Student: How does a helical minibinder grip a site made of strands and loops, where exposed hydrophobic side chains lie among arginines? The target is the head-to-tail stopper from Micromonospora.

Target sequence: MRYPDTVTVLRQTTADEYGNPGSGPHAPAGTWPGFLTGETVFAPPDADVQRGDRLVIGADTYDVEGDPARLRSPSRTVLTRVAVRLRRR

Starting binder: DDDDSTDELKEILEELERQIQILERAIKELSSRSGDSDDAEDRIEILQEFLQELEEAKDEAKEEIDKKKS

Here is the predicted structure of the unmutated complex.
């Protein structure tokens, strides 16, 4: 499967330097090939995208909505589908 | 074994059917909004390849369910 876009994953750190949980900034957590269309990102089955991540694609940043779907068949894992919402600047 | 594995296969099938519907909608939206540009045609072709992969996965799940019925 072809993935024409580059997806940079930003993940919220669990705590800032002072130990405040859930208050850390989003930081780069990896880069994956993907395909953004509408409010959906398709990615390889092993792409590490999680609830609460942000995705940077081109000049835009997206919030991940809900849990990514890990699609499989009886014999293989097929792809990851991520519902996203564009963040306004 | 038979009911547990069949239930898993049905869950796989249901998820694939949901994602196929989402993908079909994405193809229609891209087709209507982007017009006939070369970039849109390339992206539609890629989505159709994803759709084909999901349809093959769905057929595989159906075949496994049919094997368990016999």
């Amino acid at each position: 499967m072809r993935y024409p876009d580059t997806v940079t994953v930003l993940r919220q750190t669990t705590a800032d330097e002072y130990g405040n949980p859930g208050s850390g900034p989003h930081a780069p957590a990896g880069t994956w090939p993907g395909f953004l269309t509408g409010e959906t990102v398709f990615a390889p089955p092993d792409a590490d995208v999680q609830r609460g991540d942000r995705l940077v694609i081109g000049a835009d940043t997206y919030d991940v909505e809900g849990d990514p779907a890990r699609l499989r068949s009886p014999s293989r894992t097929v792809l990851t589908r991520v519902a996203v919402r564009l963040r306004r600047r | 074994d038979d009911d547990d594995s069949t239930d898993e296969l049905k869950e796989i099938l249901e998820e694939l059917e949901r994602q196929i519907q989402i993908l079909e909608r994405a193809i229609k939206e891209l087709s209507s909004r982007s017009g006939d540009s070369d970039d849109a045609e390339d992206r539609i072709e890629i989505l159709q390849e994803f759709l084909q992969e999901l349809e093959e996965a769905k057929d595989e799940a159906k075949e496994e369910i049919d094997k368990k019925k016999s």

Tutor: It has to cover the greasy surface while giving the charged groups partners or access to water. The starting design lays two helices across the site. Every structure and binding effect here, however believable, is computed rather than measured. Each variant is compared with the parent, the best design so far. Substitutions are always in the binder, and the residues they touch belong to the target.

Student: Start with I12G+E60Y. In the first helix, I12 rests against the target's R72 and S73. In the second, E60 touches P74 and hydrogen-bonds to S73 and S75.

Tutor: It comes out behind in the prediction. G12 has no stable contact, Y60 leans on P74 and S75 without hydrogen bonds, and the binder's E8 loses its salt bridge to R72. Glycine may loosen the helix, or tyrosine may fit the loop poorly.

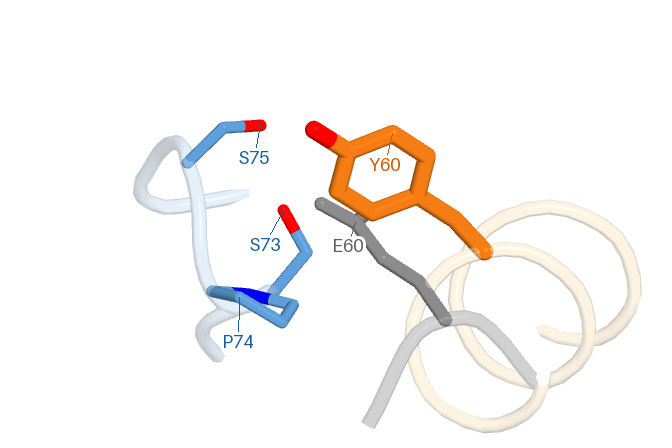
E60Y beside the target's S73, P74 and S75, with the old side chain gray, the new one orange and target residues blue. Here and below, any dashes link polar atoms that lie close in one sampled model; the discussion ignores those that don't recur across predictions.

Student: What about L23A+E60A? L23 lies against the target's F42, and E60 has its hydrogen bonds to the loop.

Tutor: This variant comes out level. A23 loses F42 and A60 only grazes P74. Neither original contact seems essential, though new ones may compensate, including a salt bridge from the binder's D42 to the target's R2.

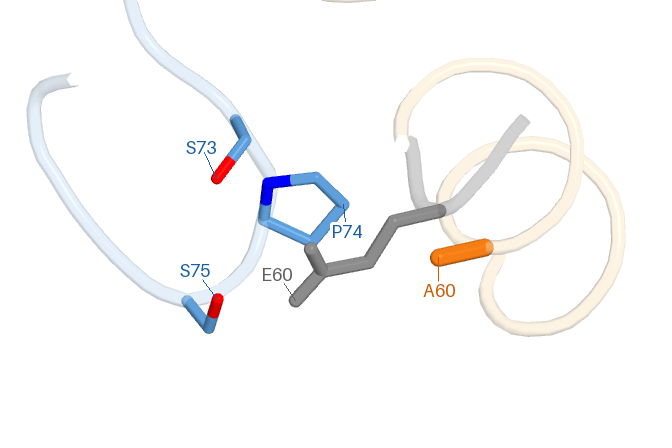
E60A near the target's S73, P74 and S75.

Student: In E8K+E53L, both old glutamates form salt bridges, E8 with R72 and E53 with R76. E53 also touches M1.

Tutor: The prediction hardly moves. K8 has no lasting partner, while L53 sits against M1 and V78. Hydrophobic contact may offset the lost bridges, or exposed charge pairs may be worth little here.

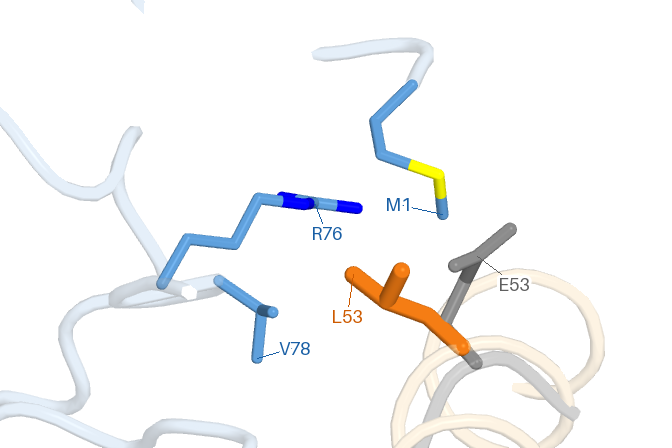
E53L with the target's M1, R76 and V78.

Student: And L16A+A61S? L16 just brushes R72, and A61 touches P74.

Tutor: It ties with the parent. A16 makes no steady contact and S61 keeps P74, so the interface probably changes too little to matter.

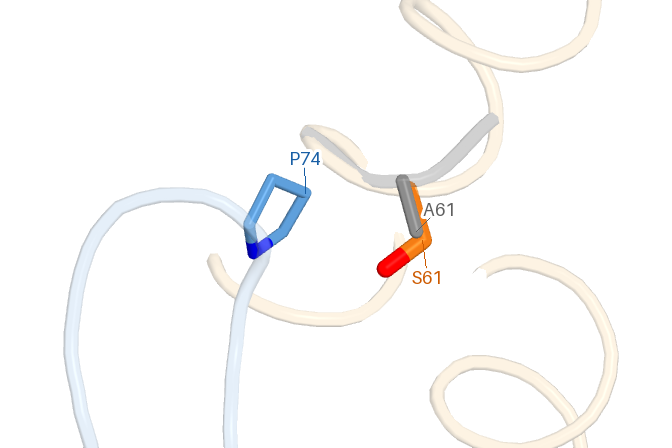
A61S beside the target's P74.

Student: A26Q+F50V changes A26, which has no stable contact, and F50, which nestles among M1, Y3, F35 and F42.

Tutor: Neither ahead nor behind. Q26 skims T37, T40 and F42, while V50 retains only M1 and F42. The patch apparently tolerates a smaller side chain, unless glutamine makes up the difference.

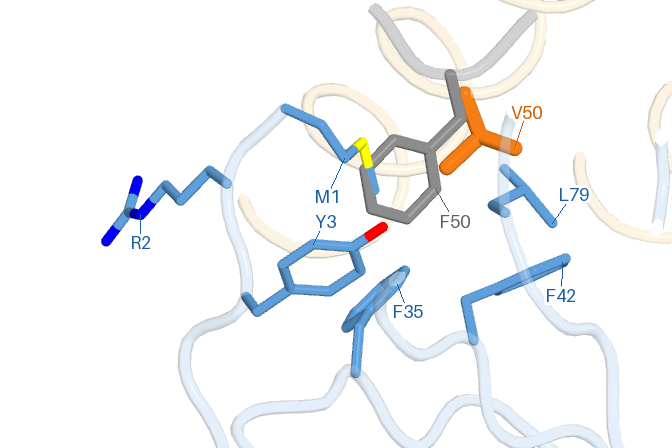
F50V among the target's M1, R2, Y3, F35, F42 and L79.

Student: How does E49F+E64Q fare? E49 pairs with the charge of R2, and E64 rests on P74.

Tutor: The two designs come out even. F49 trades the salt bridge for contact with M1, possibly a fair exchange. Q64 still meets P74, a contact that should need no charge.

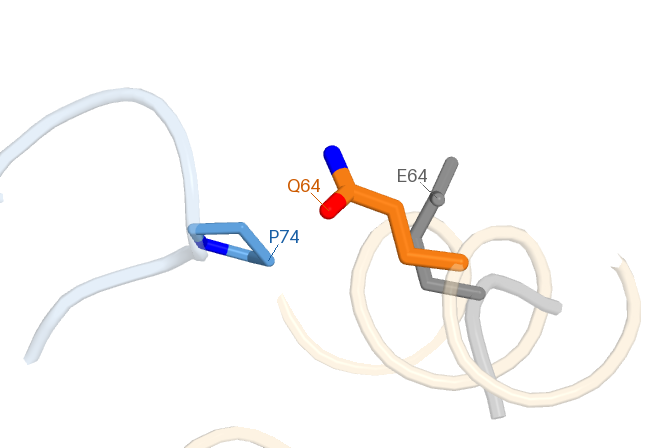
E64Q next to the target's P74.

Student: Take E15I+E60Y, where E15 lies against L71 and E60 hydrogen-bonds to S73 and S75.

Tutor: That comes out far behind in the prediction, with no reliable binding pose to inspect. Both variants containing Y60 trail, whereas the one with alanine holds level. This casts suspicion on the bulky ring, but I15 could also be responsible.

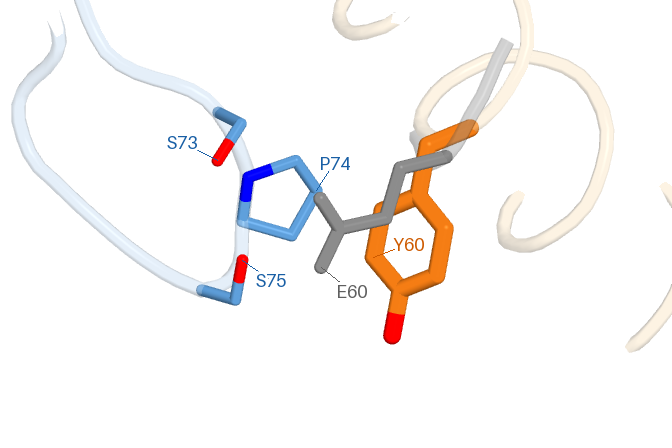
E60Y with the target's S73, P74 and S75.

Student: What happens with I12Y+F50Q? I12 covers R72 and S73, and F50 sits in the patch around F35.

Tutor: It comes out about level. The binder shifts, with Y12 reaching L71 as well as R72 and S73, and Q50 keeping only M1. The binder's I22 finds F42, while its Q19 loses L71 and R81. The new pose may balance gains against losses.

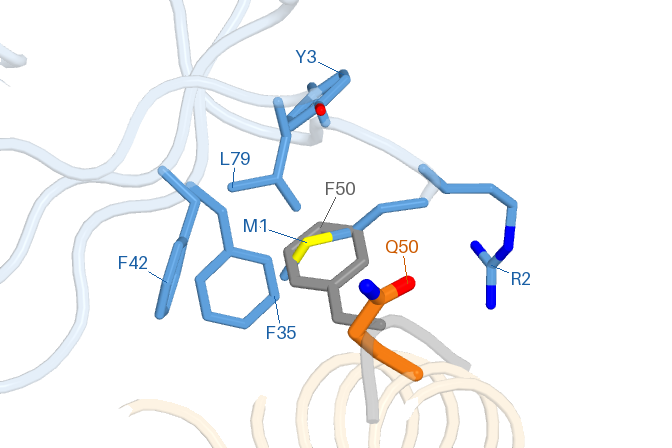
F50Q with the target's M1, R2, Y3, F35, F42 and L79.

Student: Consider R43F+E64W. R43 forms a salt bridge with D5, touches F35 and hydrogen-bonds to the backbone of L36. E64 meets P74.

Tutor: The predicted standing is unchanged. F43 keeps only F35, and W64 stays on P74. Arginine's polar contacts look dispensable, unless the added aromatic surface masks their loss.

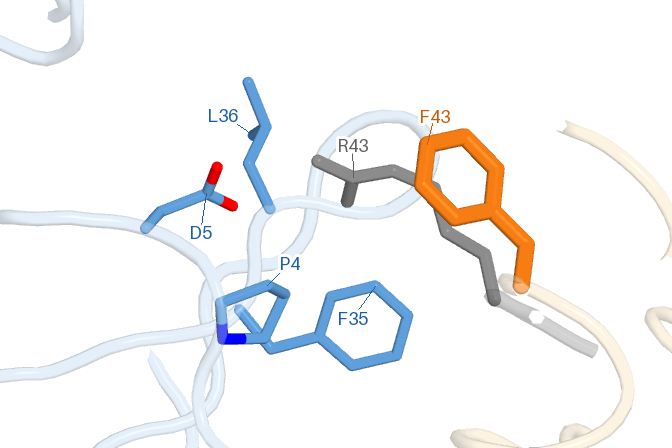
R43F near the target's P4, D5, F35 and L36.

Student: I46L+F50I alters neighboring turns of the second helix. I46 touches R2, P4 and F35, and F50 shares F35.

Tutor: This pair draws with the parent. L46 keeps the same partners, and I50 meets F35, F42 and L79. Both remain hydrophobic, which plausibly preserves enough coverage.

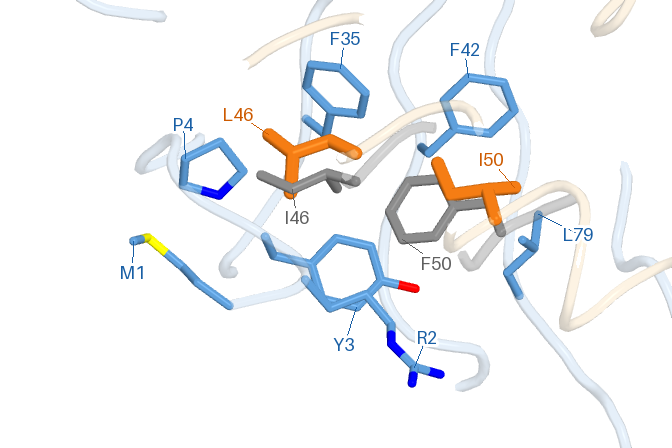
F50I+I46L against the target's M1, R2, Y3, P4, F35, F42 and L79.

Student: What of E15N+Q19Y? Both old residues touch L71, and Q19 hydrogen-bonds to R81.

Tutor: No real difference emerges. N15 has only a glancing contact with L71, while Y19 lies against L71 and R81 and retains the hydrogen bond. Tyrosine seems able to do glutamine's job.

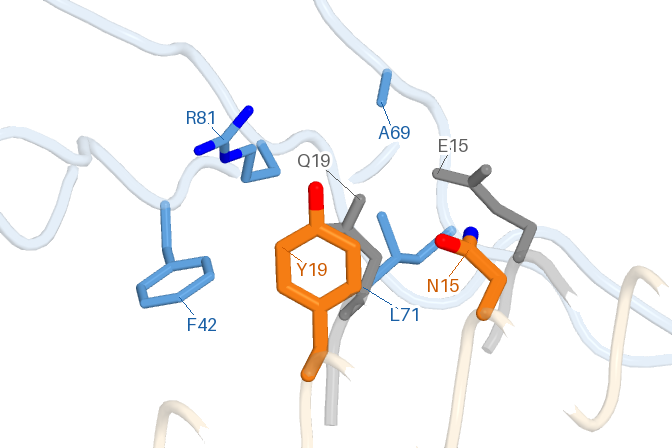
Q19Y+E15N near the target's F42, A69, L71 and R81.

Student: Then I12M+F50I, replacing the contacts of I12 with R72 and S73 and of F50 with the hydrophobic patch?

Tutor: Level again. M12 extends to P74, and I50 touches M1, F35 and F42. The binder's E8 and R43 lose their salt bridges, perhaps offsetting methionine's longer reach.

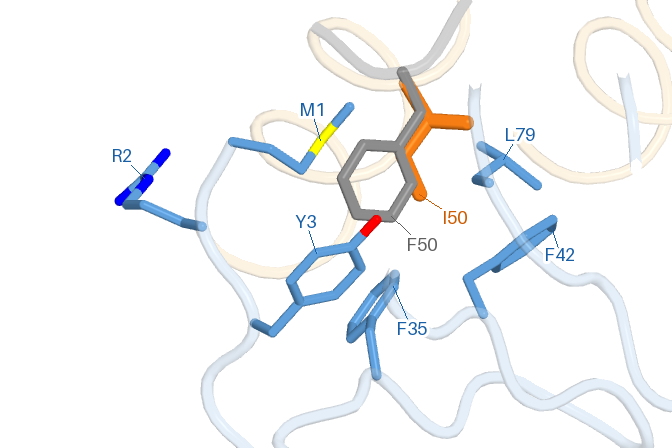
F50I amid the target's M1, R2, Y3, F35, F42 and L79.

Student: In L47M+E60R, L47 starts against F35, and E60 against S73, P74 and S75.

Tutor: The prediction puts it alongside the parent. M47 adds T37, and R60 touches only P74. Tolerance of a reversed charge suggests again that the glutamate's hydrogen bonds are optional.

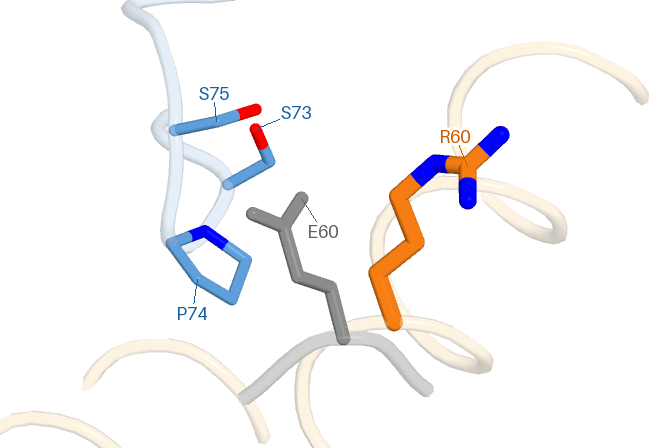
E60R beside the target's S73, P74 and S75.

Student: How about L9P+F50M? L9 touches P74, and F50 contacts M1, Y3, F35 and F42.

Tutor: It keeps pace with the parent. P9 lets go of P74, while M50 keeps phenylalanine's partners and adds L79. Proline disrupts helices, but may do little damage this near the binder's N-terminus.

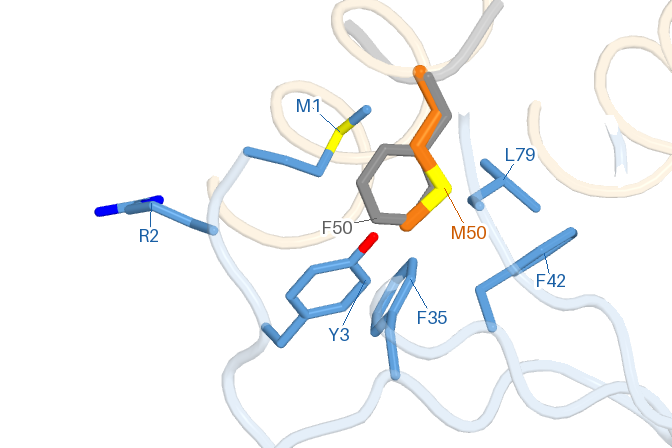
F50M among the target's M1, R2, Y3, F35, F42 and L79.

Student: What does I12D+F50Y do? I12 lies on R72 and S73, and F50 occupies the same hydrophobic patch.

Tutor: It comes out ahead in the prediction and becomes the parent. Y50 keeps the ring's contacts, adds L79 and hydrogen-bonds to the backbone of R2. D12 sits against R72, and the binder's L16 gains L71. Methionine also reaches L79 in a level variant, so the hydrogen bond is the more distinctive feature. An acid beside arginine may help too, and the two effects can't be separated.

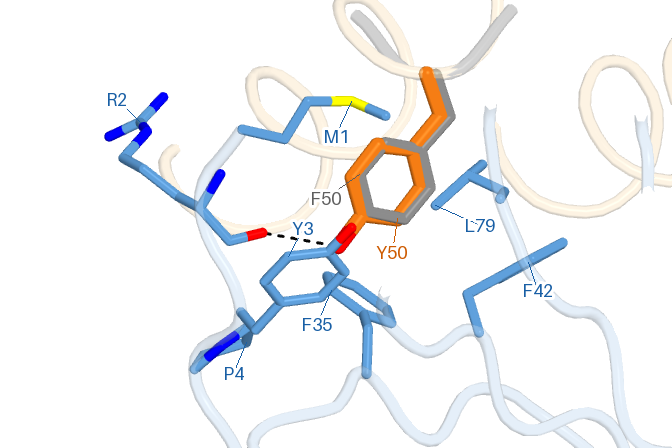
F50Y with the target's M1, R2, Y3, P4, F35, F42 and L79.

Student: On that parent, try L16H+E45F. L16 now rests on L71, and E45 forms a salt bridge with R2.

Tutor: The prediction places it behind. H16 exchanges L71 for a hydrogen bond to the backbone of R72, and F45 touches R2 without pairing its charge. The binder's Y50 also loses L79. Leucine may matter now that it reaches L71, though the lost acid could contribute.

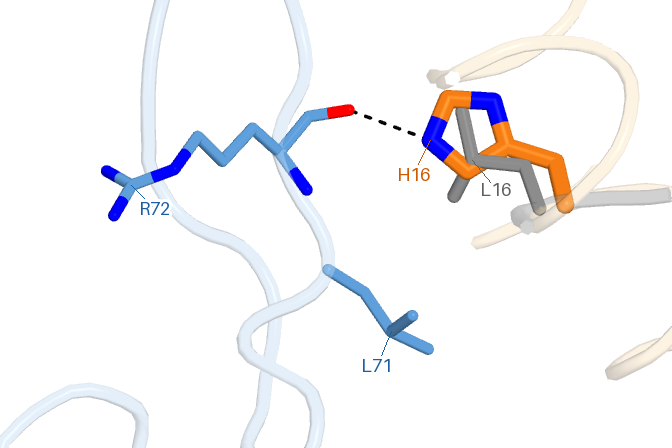
L16H near the target's L71 and R72.

Student: And L16M+E53Y? L16 has that L71 contact, while E53 touches M1 and pairs with R76.

Tutor: This one comes out far behind. M16 merely brushes R72, and Y53 lies against M1, R76 and V78 without a salt bridge. The binder's Q19 and R43 lose hydrogen bonds to R81 and L36. The earlier L53 variant holds level without that bridge, so tyrosine's bulk or the loss of L71 is a likelier cause.

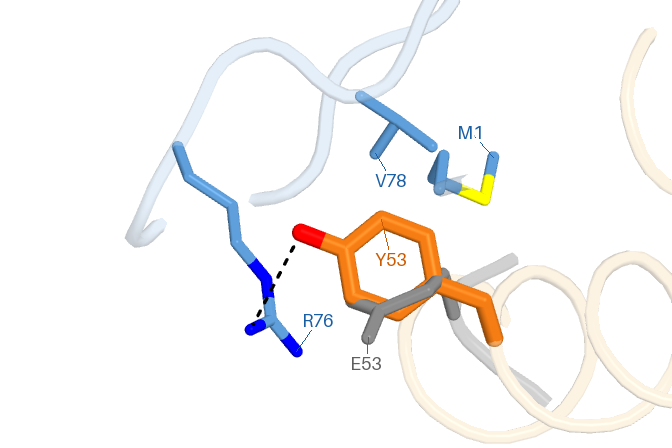
E53Y against the target's M1, R76 and V78.

Student: What about Q19S+A26Q? Q19 touches L71 and R81 and hydrogen-bonds to R81. A26 only grazes T37.

Tutor: It comes out far ahead in the prediction and takes over as parent. S19 keeps L71 and the hydrogen bond, and the backbone of the binder's E15 now bonds to R81 too. Q26 rests on T37 and hydrogen-bonds to it and to the backbone of G38. The smaller serine may let the helix settle where glutamine can reach. Q26 brings no gain alongside V50, so its value probably depends on context.

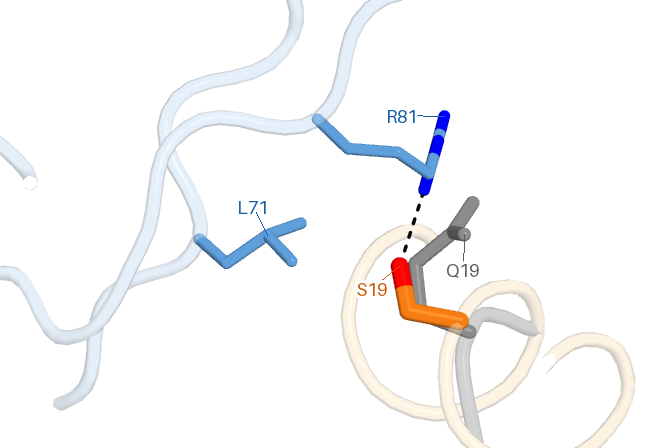
Q19S beside the target's L71 and R81.

Student: E55Q+D59A removes acids from the second helix, neither in steady contact with the target. What follows?

Tutor: It comes out level, so the parent stays. Q55 and A59 don't engage the target either, which probably explains the indifference.

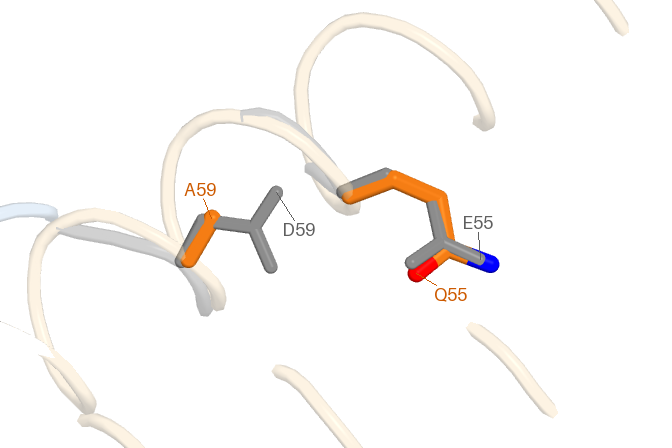
E55Q+D59A, with no target residue close enough to draw.

Student: Which design is best overall?

Tutor: The one carrying I12D+F50Y and Q19S+A26Q. It comes out far ahead of the start, with a confidently predicted interface in which the binder's D12 and E15 form salt bridges with R72 and R81.

Final binder: DDDDSTDELKEDLEELERSIQILERQIKELSSRSGDSDDAEDRIEILQEYLQELEEAKDEAKEEIDKKKS

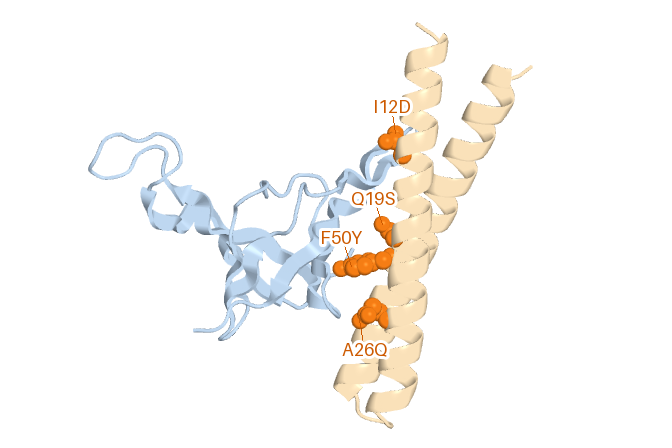
The final complex, with the target pale blue, the binder pale orange and side chains that differ from the start as orange spheres.

Student: So what does this target want from a binder?

Tutor: The predictions favor hydrophobic coverage with well-placed hydrogen bonds. The binder's I46, L47 and Y50 cover the patch around the target's F35, with tyrosine also bonding to the backbone of R2. Its L16 and L54 cover L71, and L23 meets F42. Along the first helix, the favored design has an acid at 12 facing R72, a small polar residue at 19 facing R81, and glutamine at 26 reaching T37 and G38.

The binder's exposed salt bridges often appear replaceable, and its position 64 accepts varied side chains. The predictions disfavor variants with tyrosine at 53 or 60, glycine at 12, isoleucine at 15 or phenylalanine at 45, and those replacing L16 once it touches L71. Every substitution comes with a partner, so these preferences are inferences about pairs.